# Side-chain variants of a minibinder against CheD

The target was the probable chemoreceptor glutamine deamidase CheD from the Rhizobium/Agrobacterium group.

Target sequence: MSFEWNIGVASKTARPAHRIMVAQGEHVITDDRNVVLSTVLGSCVAACIRDPAIGLGGMNHFVLPGPINRTMDRYEAARYGCWLMDALVSDLIKYGANPRRLEARIFGGASPAGNNFYNVGARNFDYARLFLASRNITVIEESMGGPRGCKLEYWPASGRADCVALPDRIRHANIEDAAIAGLRVAASRA

Starting 66-residue minibinder: MQFELDGYTIYIEELAQVSENGNPIAWVMAAEEDENGIFLSSKEVYLAFKSEEDLFRKVREFVASL

Modelled complex:
């Protein structure tokens, strides 16, 4: 060791992560090494995009509009997806990212059915891939879910991404039982 | 999906899995956040639902129980 800091005992350097949830239709960018962006993905997709040279990155969470109502067709759905993806990339560039250095990771796109006719998750995932290719943004990691979704955490400043698959079988709560049990997660932030 | 309810920020994500009865399942989180969106506390639940109306009713009951 270059000094008596005992690198293996880093309690003084540990800081609470600042966790920010990224909801569907939103994006967040940051260069703060203490910020982790979090989301849960079913058939939706998250694109994690960063400029590694400056440690600036972000994450979105989107789904192409699903049910076609009388006012939206495939062209309108593709425009919406394009707008969401462009918003993230444009913000990164606005805050100093070089578009030629951007790298991306994409996660999600799970599908509950093995039926290949209706693979909404694959459609969302493929759209994200095609968008990134059209902007010459290198995809360095892809993780398309099969029948399972995931909980995603992304550290934009470092580029670390953790996607933990959801259980195959999900026990849903009776809402009253959950309330009675007082199932409150202790302050996991701060 | 995200919205405010009774002082909580509510996050909802429909999952790929379904219940044993074939109903869709949502992951739902109610979070207390500071002015910067940083989590102070949170509670999660999985809810099976038959319609969007049914889901929001169950979400309101979940939040009321906190």
């Amino acid at each position: 060791m270059s000094f008596e800091w005992n690198i293996g005992v880093a309690s003084k350097t540990a800081r609470p992560a600042h966790r920010i949830m990224v909801a569907q239709g939103e994006h967040v960018i940051t260069d703060d090494r203490n910020v982790v962006l979090s989301t849960v993905l079913g058939s939706c997709v998250a694109a994690c995009i960063r400029d590694p040279a400056i440690g600036l990155g972000g994450m979105n969470h989107f789904v192409l509009p699903g049910p076609i109502n009388r006012t939206m067709d495939r062209y309108e759905a593709a425009r919406y997806g394009c707008w969401l993806m462009d918003a993230l990339v444009s913000d990164l560039i606005k805050y100093g990212a070089n578009p030629r250095r951007l790298e991306a990771r994409i996660f999600g796109g799970a599908s509950p059915a093995g039926n290949n006719f209706y693979n909404v998750g694959a459609r969302n995932f493929d759209y994200a891939r095609l968008f990134l290719a059209s902007r010459n943004i290198t995809v360095i990691e892809e993780s398309m879910g099969g029948p399972r979704g995931c909980k995603l955490e992304y550290w934009p400043a470092s580029g670390r991404a953790d996607c933990v698959a959801l259980p195959d079988r999900i026990r849903h709560a009776n809402i009253e039982d959950a309330a009675i049990a007082g199932l409150r997660v202790a302050a996991s932030r701060a | 999906m995200q919205f405010e309810l009774d002082g909580y920020t509510i996050y909802i994500e429909e999952l790929a899995q379904v219940s044993e009865n074939g109903n869709p399942i949502a992951w739902v989180m109610a979070a207390e956040e500071d002015e910067n969106g940083i989590f102070l506390s949170s509670k999660e639940v999985y809810l099976a639902f038959k319609s969007e109306e049914d889901l929001f009713r169950k979400v309101r009951e979940f939040v009321a129980s906190l």

The binder's strands and loops lay across target strands bearing Met21, Val40 and His61, and along the target segment from Leu166 to Ile175. All structures and changes in binding described here were predicted by computation, not measured.

## Trial 1: Glutamate 13 to phenylalanine and lysine 58 to methionine

Next to the starting design, this variant was predicted to bind worse. Binder Glu13 had rested against target Val40, Leu41 and Cys44, hydrogen-bonding to His61 and the Gly42 backbone, while binder Lys58 only grazed target Ile175. The variant could not be placed reliably. Phenylalanine cannot supply those bonds, a plausible cause, although neither mutation was tested alone.

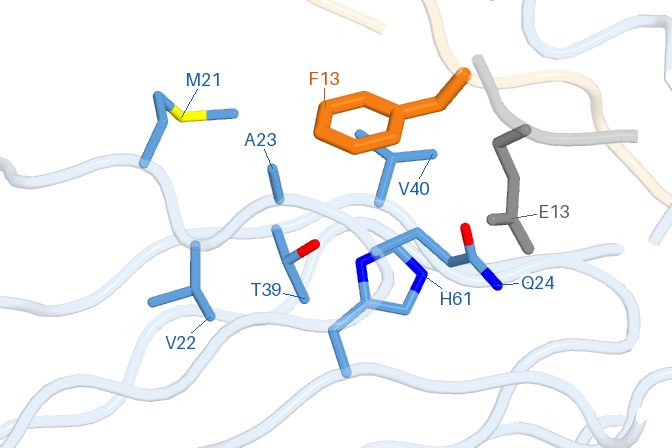
Glutamate 13 to phenylalanine near target Val40 and His61, with the old side chain gray, the new one orange and target residues blue. The close-ups each come from a single predicted structure, whose polar contacts are dashed; the description keeps to bonds found in a majority of the models.

## Trial 2: Leucine 15 to valine and tyrosine 46 to arginine

Following these mutations, the target was expected to be bound less well than by the starting design. Binder Leu15 had contacted target Leu166, and binder Tyr46 had lain against target Ile170 and His172, its backbone hydrogen-bonded to that of Ala173. No dependable arrangement emerged. Either shortening the leucine or exchanging the ring for a flexible, charged chain could have weakened packing.

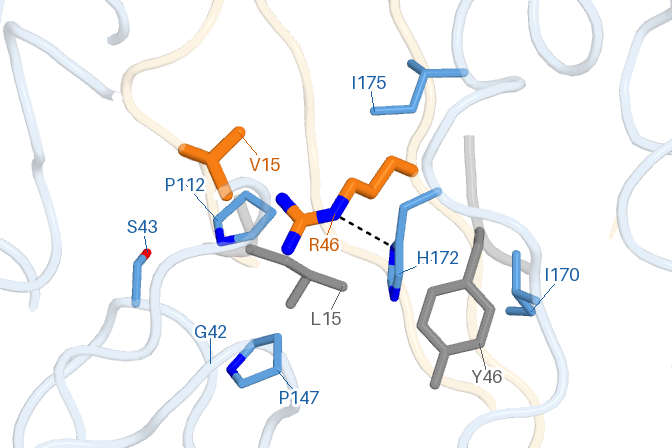
Leucine 15 to valine and tyrosine 46 to arginine, with target Pro147, Ile170 and His172.

## Trial 3: Leucine 40 to aspartate

Computationally, the binder carrying Asp40 compared unfavorably with the starting design. Binder Leu40 had made no consistent target contact, and the variant's placement was uncertain, so contacts did not explain the result. Aspartate generally suits strands poorly and may have unsettled this one.

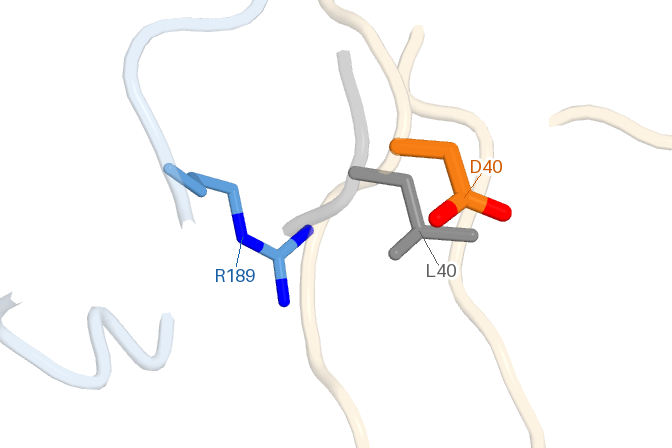
Leucine 40 to aspartate near target Arg189, with the variant superimposed on the earlier design's pose.

## Trial 4: Glutamate 13 to aspartate

The predicted effect, judged against the starting design, was a reduction in binding. No trustworthy complex was obtained. Aspartate keeps the charge but is one methylene shorter, suggesting that this strand position needed glutamate's reach to bond with target Gly42 and His61. The starting design remained the current lead.

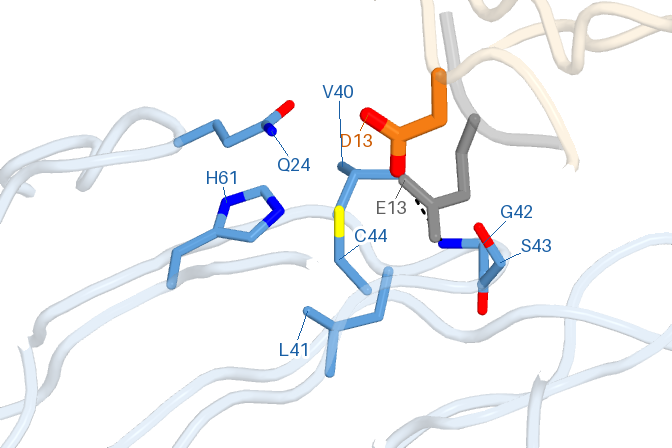
Glutamate 13 to aspartate among target Val40, Gly42, Cys44 and His61.

## Trial 5: Glutamine 2 to arginine

Predicted affinity showed a large improvement over the current lead. Gln2, on the binder's first strand, had merely brushed target Ala23. Arg2 formed a salt bridge with target Glu26, hydrogen-bonded to the Met21 backbone and lay against Phe3. Its long, positively charged side chain apparently reached partners that glutamine could not. Binder Gln17 also gained a hydrogen bond to the backbone of target Gly149. Arg2 was carried forward.

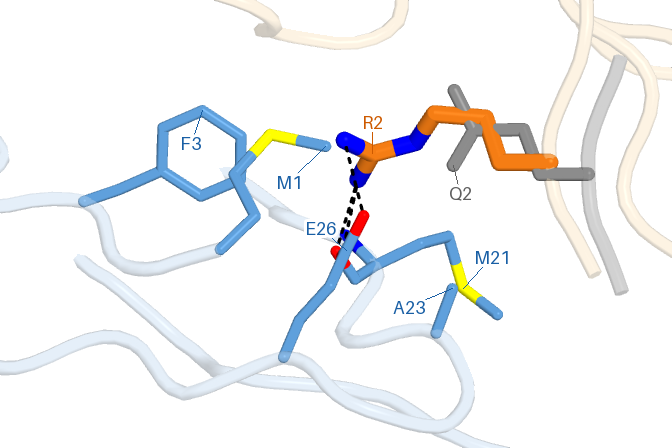
Glutamine 2 to arginine, with target Phe3, Met21 and Glu26.

## Trial 6: Valine 18 to phenylalanine

Set against the current lead, this variant was a stronger predicted binder. In a binder loop, Val18 had lacked a steady partner, whereas Phe18 reached target Pro112. Aromatic rings often stack well on proline, which probably helped. Binder Gln17 added a hydrogen bond to the backbone of target Asp168, and Phe18 joined Arg2 in the current lead.

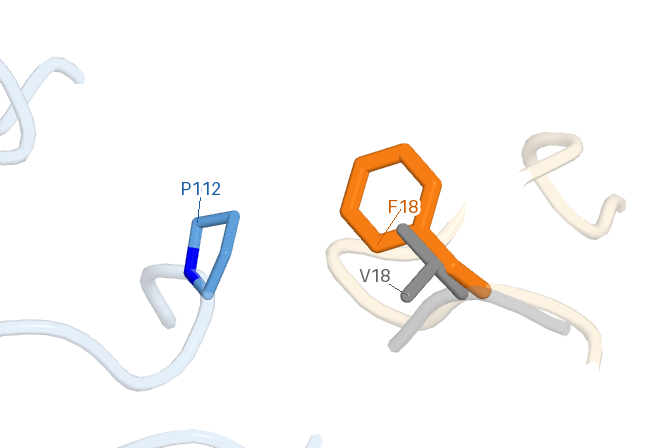
Valine 18 to phenylalanine beside target Pro112.

## Trial 7: Isoleucine 38 to tyrosine

Next to the current lead, the Tyr38 variant was modelled to bind about equally well. Binder loop residue Ile38 had contacted target His18; tyrosine also reached Ile20, but the binder shifted. The added contact brought no evident advantage, and isoleucine stayed.

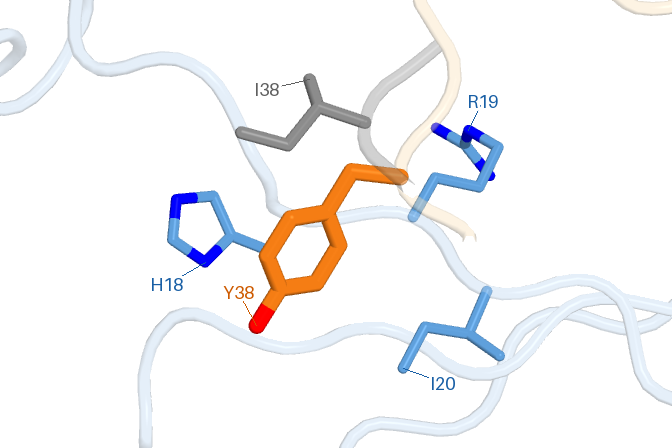
Isoleucine 38 to tyrosine, with target His18, Arg19 and Ile20.

## Trial 8: Alanine 48 to valine

Following this mutation, the target was expected to be bound about as well as by the current lead. Both side chains met target His172 from the binder's fourth strand, but binder Ser19 lost contact with that histidine, and binder Glu61 with target Ile175. Those losses may have offset any benefit of extra bulk. Alanine was retained.

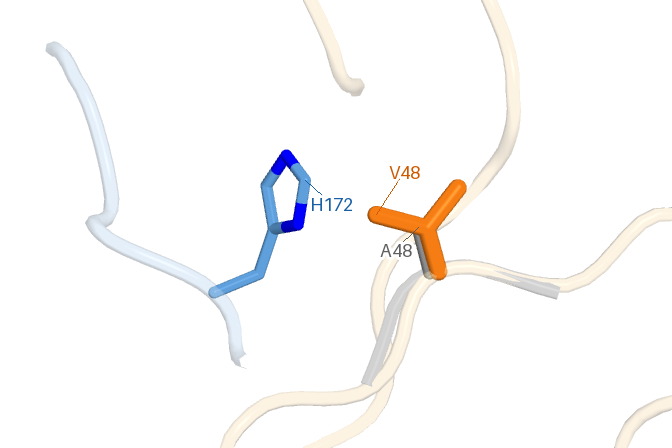
Alanine 48 to valine beside target His172.

## Trial 9: Alanine 16 to glycine and alanine 26 to valine

Computationally, this variant bound far less favorably than the current lead. Binder Ala16 had nestled against target Ala110 and Ser111, whereas Gly16 only skimmed Pro112. Binder strand position 26 had no lasting target contact in either form.

The binder shifted, its Glu13 gaining packing against target His61 and its Phe39 a backbone hydrogen bond with target Arg19. However, binder Arg2 lost its bond to target Met21, and binder Gln17 its hold on target Arg148 and Gly149. Glycine may have loosened the loop, or valine crowded the fold. Neither was kept.

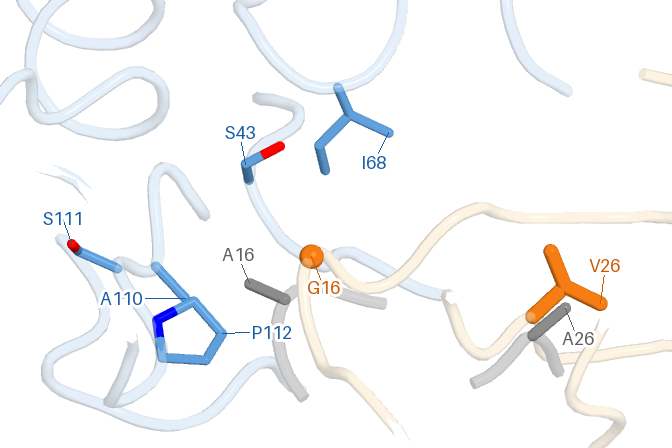
Alanine 16 to glycine and alanine 26 to valine, with target Ala110, Ser111 and Pro112.

## Trial 10: Tyrosine 46 to serine

The computed effect, judged against the current lead, was a large reduction in binding. Binder Ser46 kept none of tyrosine's contacts with target Ile170, His172 and Ala173, and the binder docked differently. Even the backbone hydrogen bond disappeared, suggesting that the ring had helped position the strand.

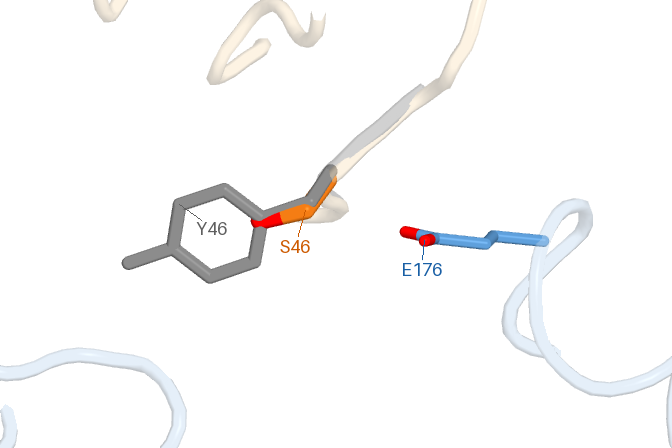
Tyrosine 46 to serine near target Glu176, with the old binder superimposed on the new pose.

## Trial 11: Leucine 47 to isoleucine

Predicted affinity showed no real departure from the current lead. Binder Leu47 had made glancing contact with target His172, Ala173 and Ile175; Ile47 still grazed His172 and Ile175. This lightly engaged strand position seemed to tolerate either hydrophobic shape, and leucine remained.

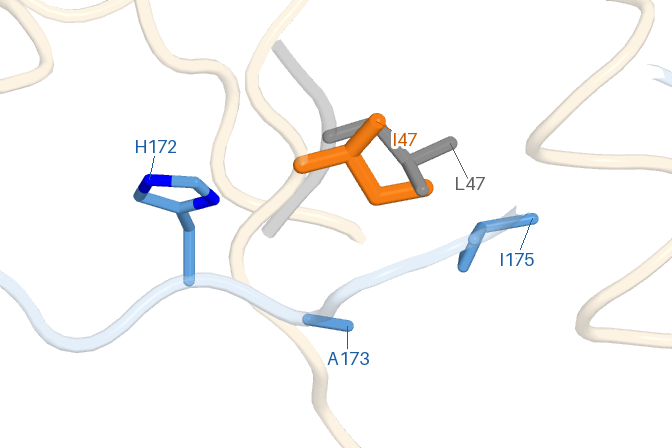
Leucine 47 to isoleucine, with target His172, Ala173 and Ile175.

## Trial 12: Tyrosine 46 to glutamine

Set against the current lead, this variant was a much weaker predicted binder. The binder adopted a different arrangement, with its Gln46 against target Ile175 instead of Ile170, His172 and Ala173. A polar side chain longer than serine apparently still could not replace the ring's broad surface.

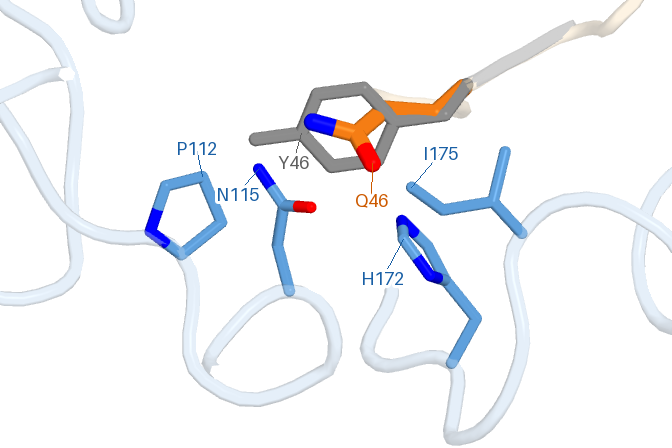
Tyrosine 46 to glutamine near target His172 and Ile175, with the old binder superimposed on the new pose.

## Trial 13: Tyrosine 46 to valine

Next to the current lead, the Val46 variant was predicted to bind far worse. Valine kept contact with target Ile170 but lost His172 and Ala173. As the binder shifted, its Phe39 gained a backbone hydrogen bond with target Arg19, while its Gln17 parted from target Pro167, Asp168 and Ile170. A hydrophobic, strand-favoring residue thus seemed insufficient, and Tyr46 stayed.

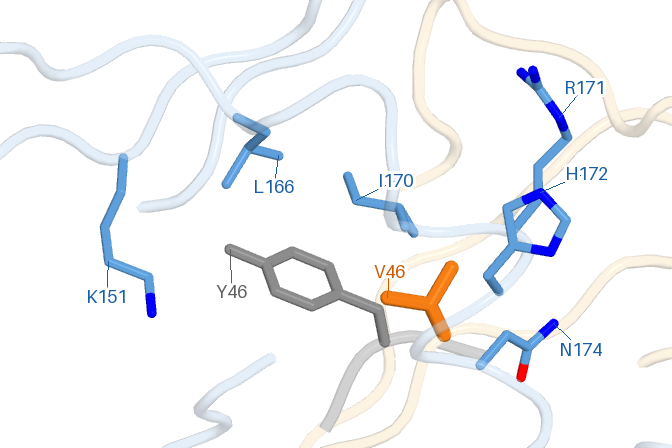
Tyrosine 46 to valine, with target Ile170, Arg171 and His172.

## Trial 14: Phenylalanine 39 to valine and glutamate 61 to leucine

Following these mutations, the target was expected to be bound far better than by the current lead. Binder loop residue Phe39 had leaned on target Arg19 and Met21; Val39 kept the Arg19 contact and added a backbone hydrogen bond with it. On the binder's helix, Glu61 had touched target Ile175, whereas Leu61 covered both Ile175 and Glu176. Leucine plausibly suited the hydrophobic isoleucine while removing a negative charge near the glutamate.

Elsewhere, binder Ile38 reached target Ile20, binder Lys43 met target Ala187, and binder Glu44 paired its backbone with target Ser188, although binder Trp27 left target Met21. Both mutations were carried forward, their separate contributions unresolved.

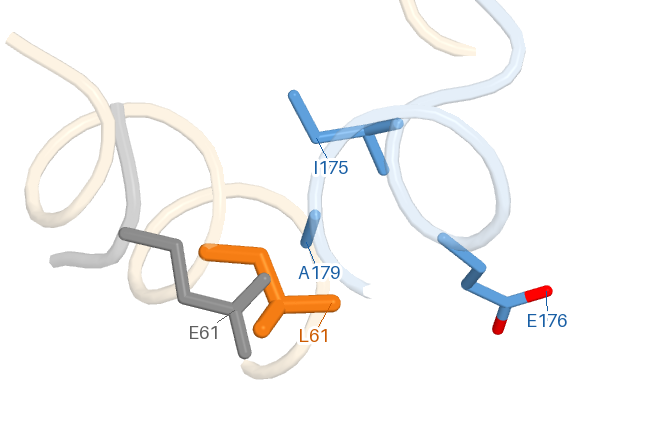
Glutamate 61 to leucine, with target Ile175, Glu176 and Ala179.

## Trial 15: Methionine 1 to glutamine and leucine 66 to glutamine

Computationally, this variant bound comparably to the current lead. Binder Gln1 brushed target Ala23 and Gln24 as methionine had, while binder Gln66 lost leucine's faint contact with target Arg184. Contacts from binder Lys43 and Phe62 to target Ala187 also vanished, as did the backbone bond to target Ser188, suggesting that this edge contributed little. Neither mutation was adopted.

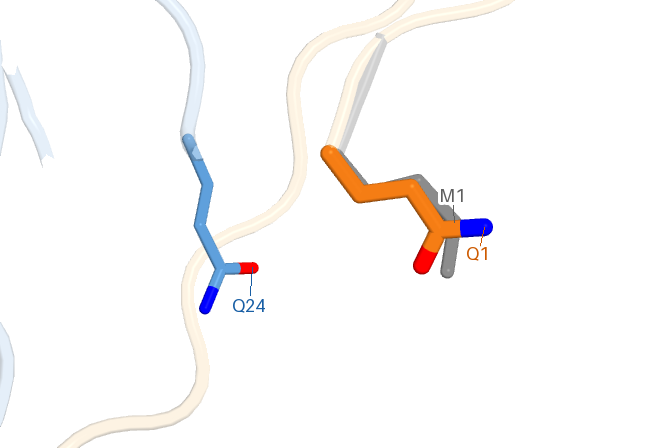
Methionine 1 to glutamine beside target Gln24.

## The final design and its interface

The best design came from trial 14, carried Arg2, Phe18, Val39 and Leu61, and was predicted to bind far better than the start.

Final sequence: MRFELDGYTIYIEELAQFSENGNPIAWVMAAEEDENGIVLSSKEVYLAFKSEEDLFRKVRLFVASL

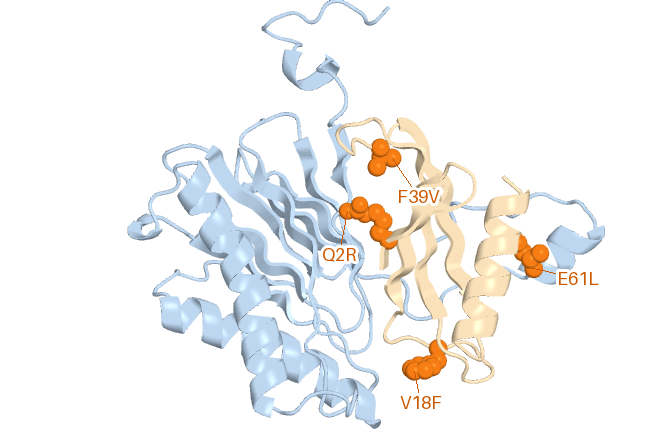
The final complex, with the target pale blue, the binder pale orange and side chains that differ from the start as orange spheres.

The predictions favored tyrosine at binder position 46, spanning target Ile170 and His172, and glutamate at position 13, long enough to reach target His61. They also favored arginine at position 2 opposite target Glu26, and an aromatic ring at position 18 against target Pro112. Valine at position 39, beside target Arg19, and leucine at position 61, over target Ile175 and Glu176, were favored as a pair. Binder Gln17, though never varied, supplied hydrogen bonds to the target backbone.

Changes to avoid, according to the predictions, were shortening binder Glu13, replacing Tyr46 with a smaller, nonaromatic residue, placing aspartate at position 40, and combining Gly16 with Val26. Extra bulk at binder positions 38 and 48, isoleucine at 47 and glutamines at the termini offered no predicted gain.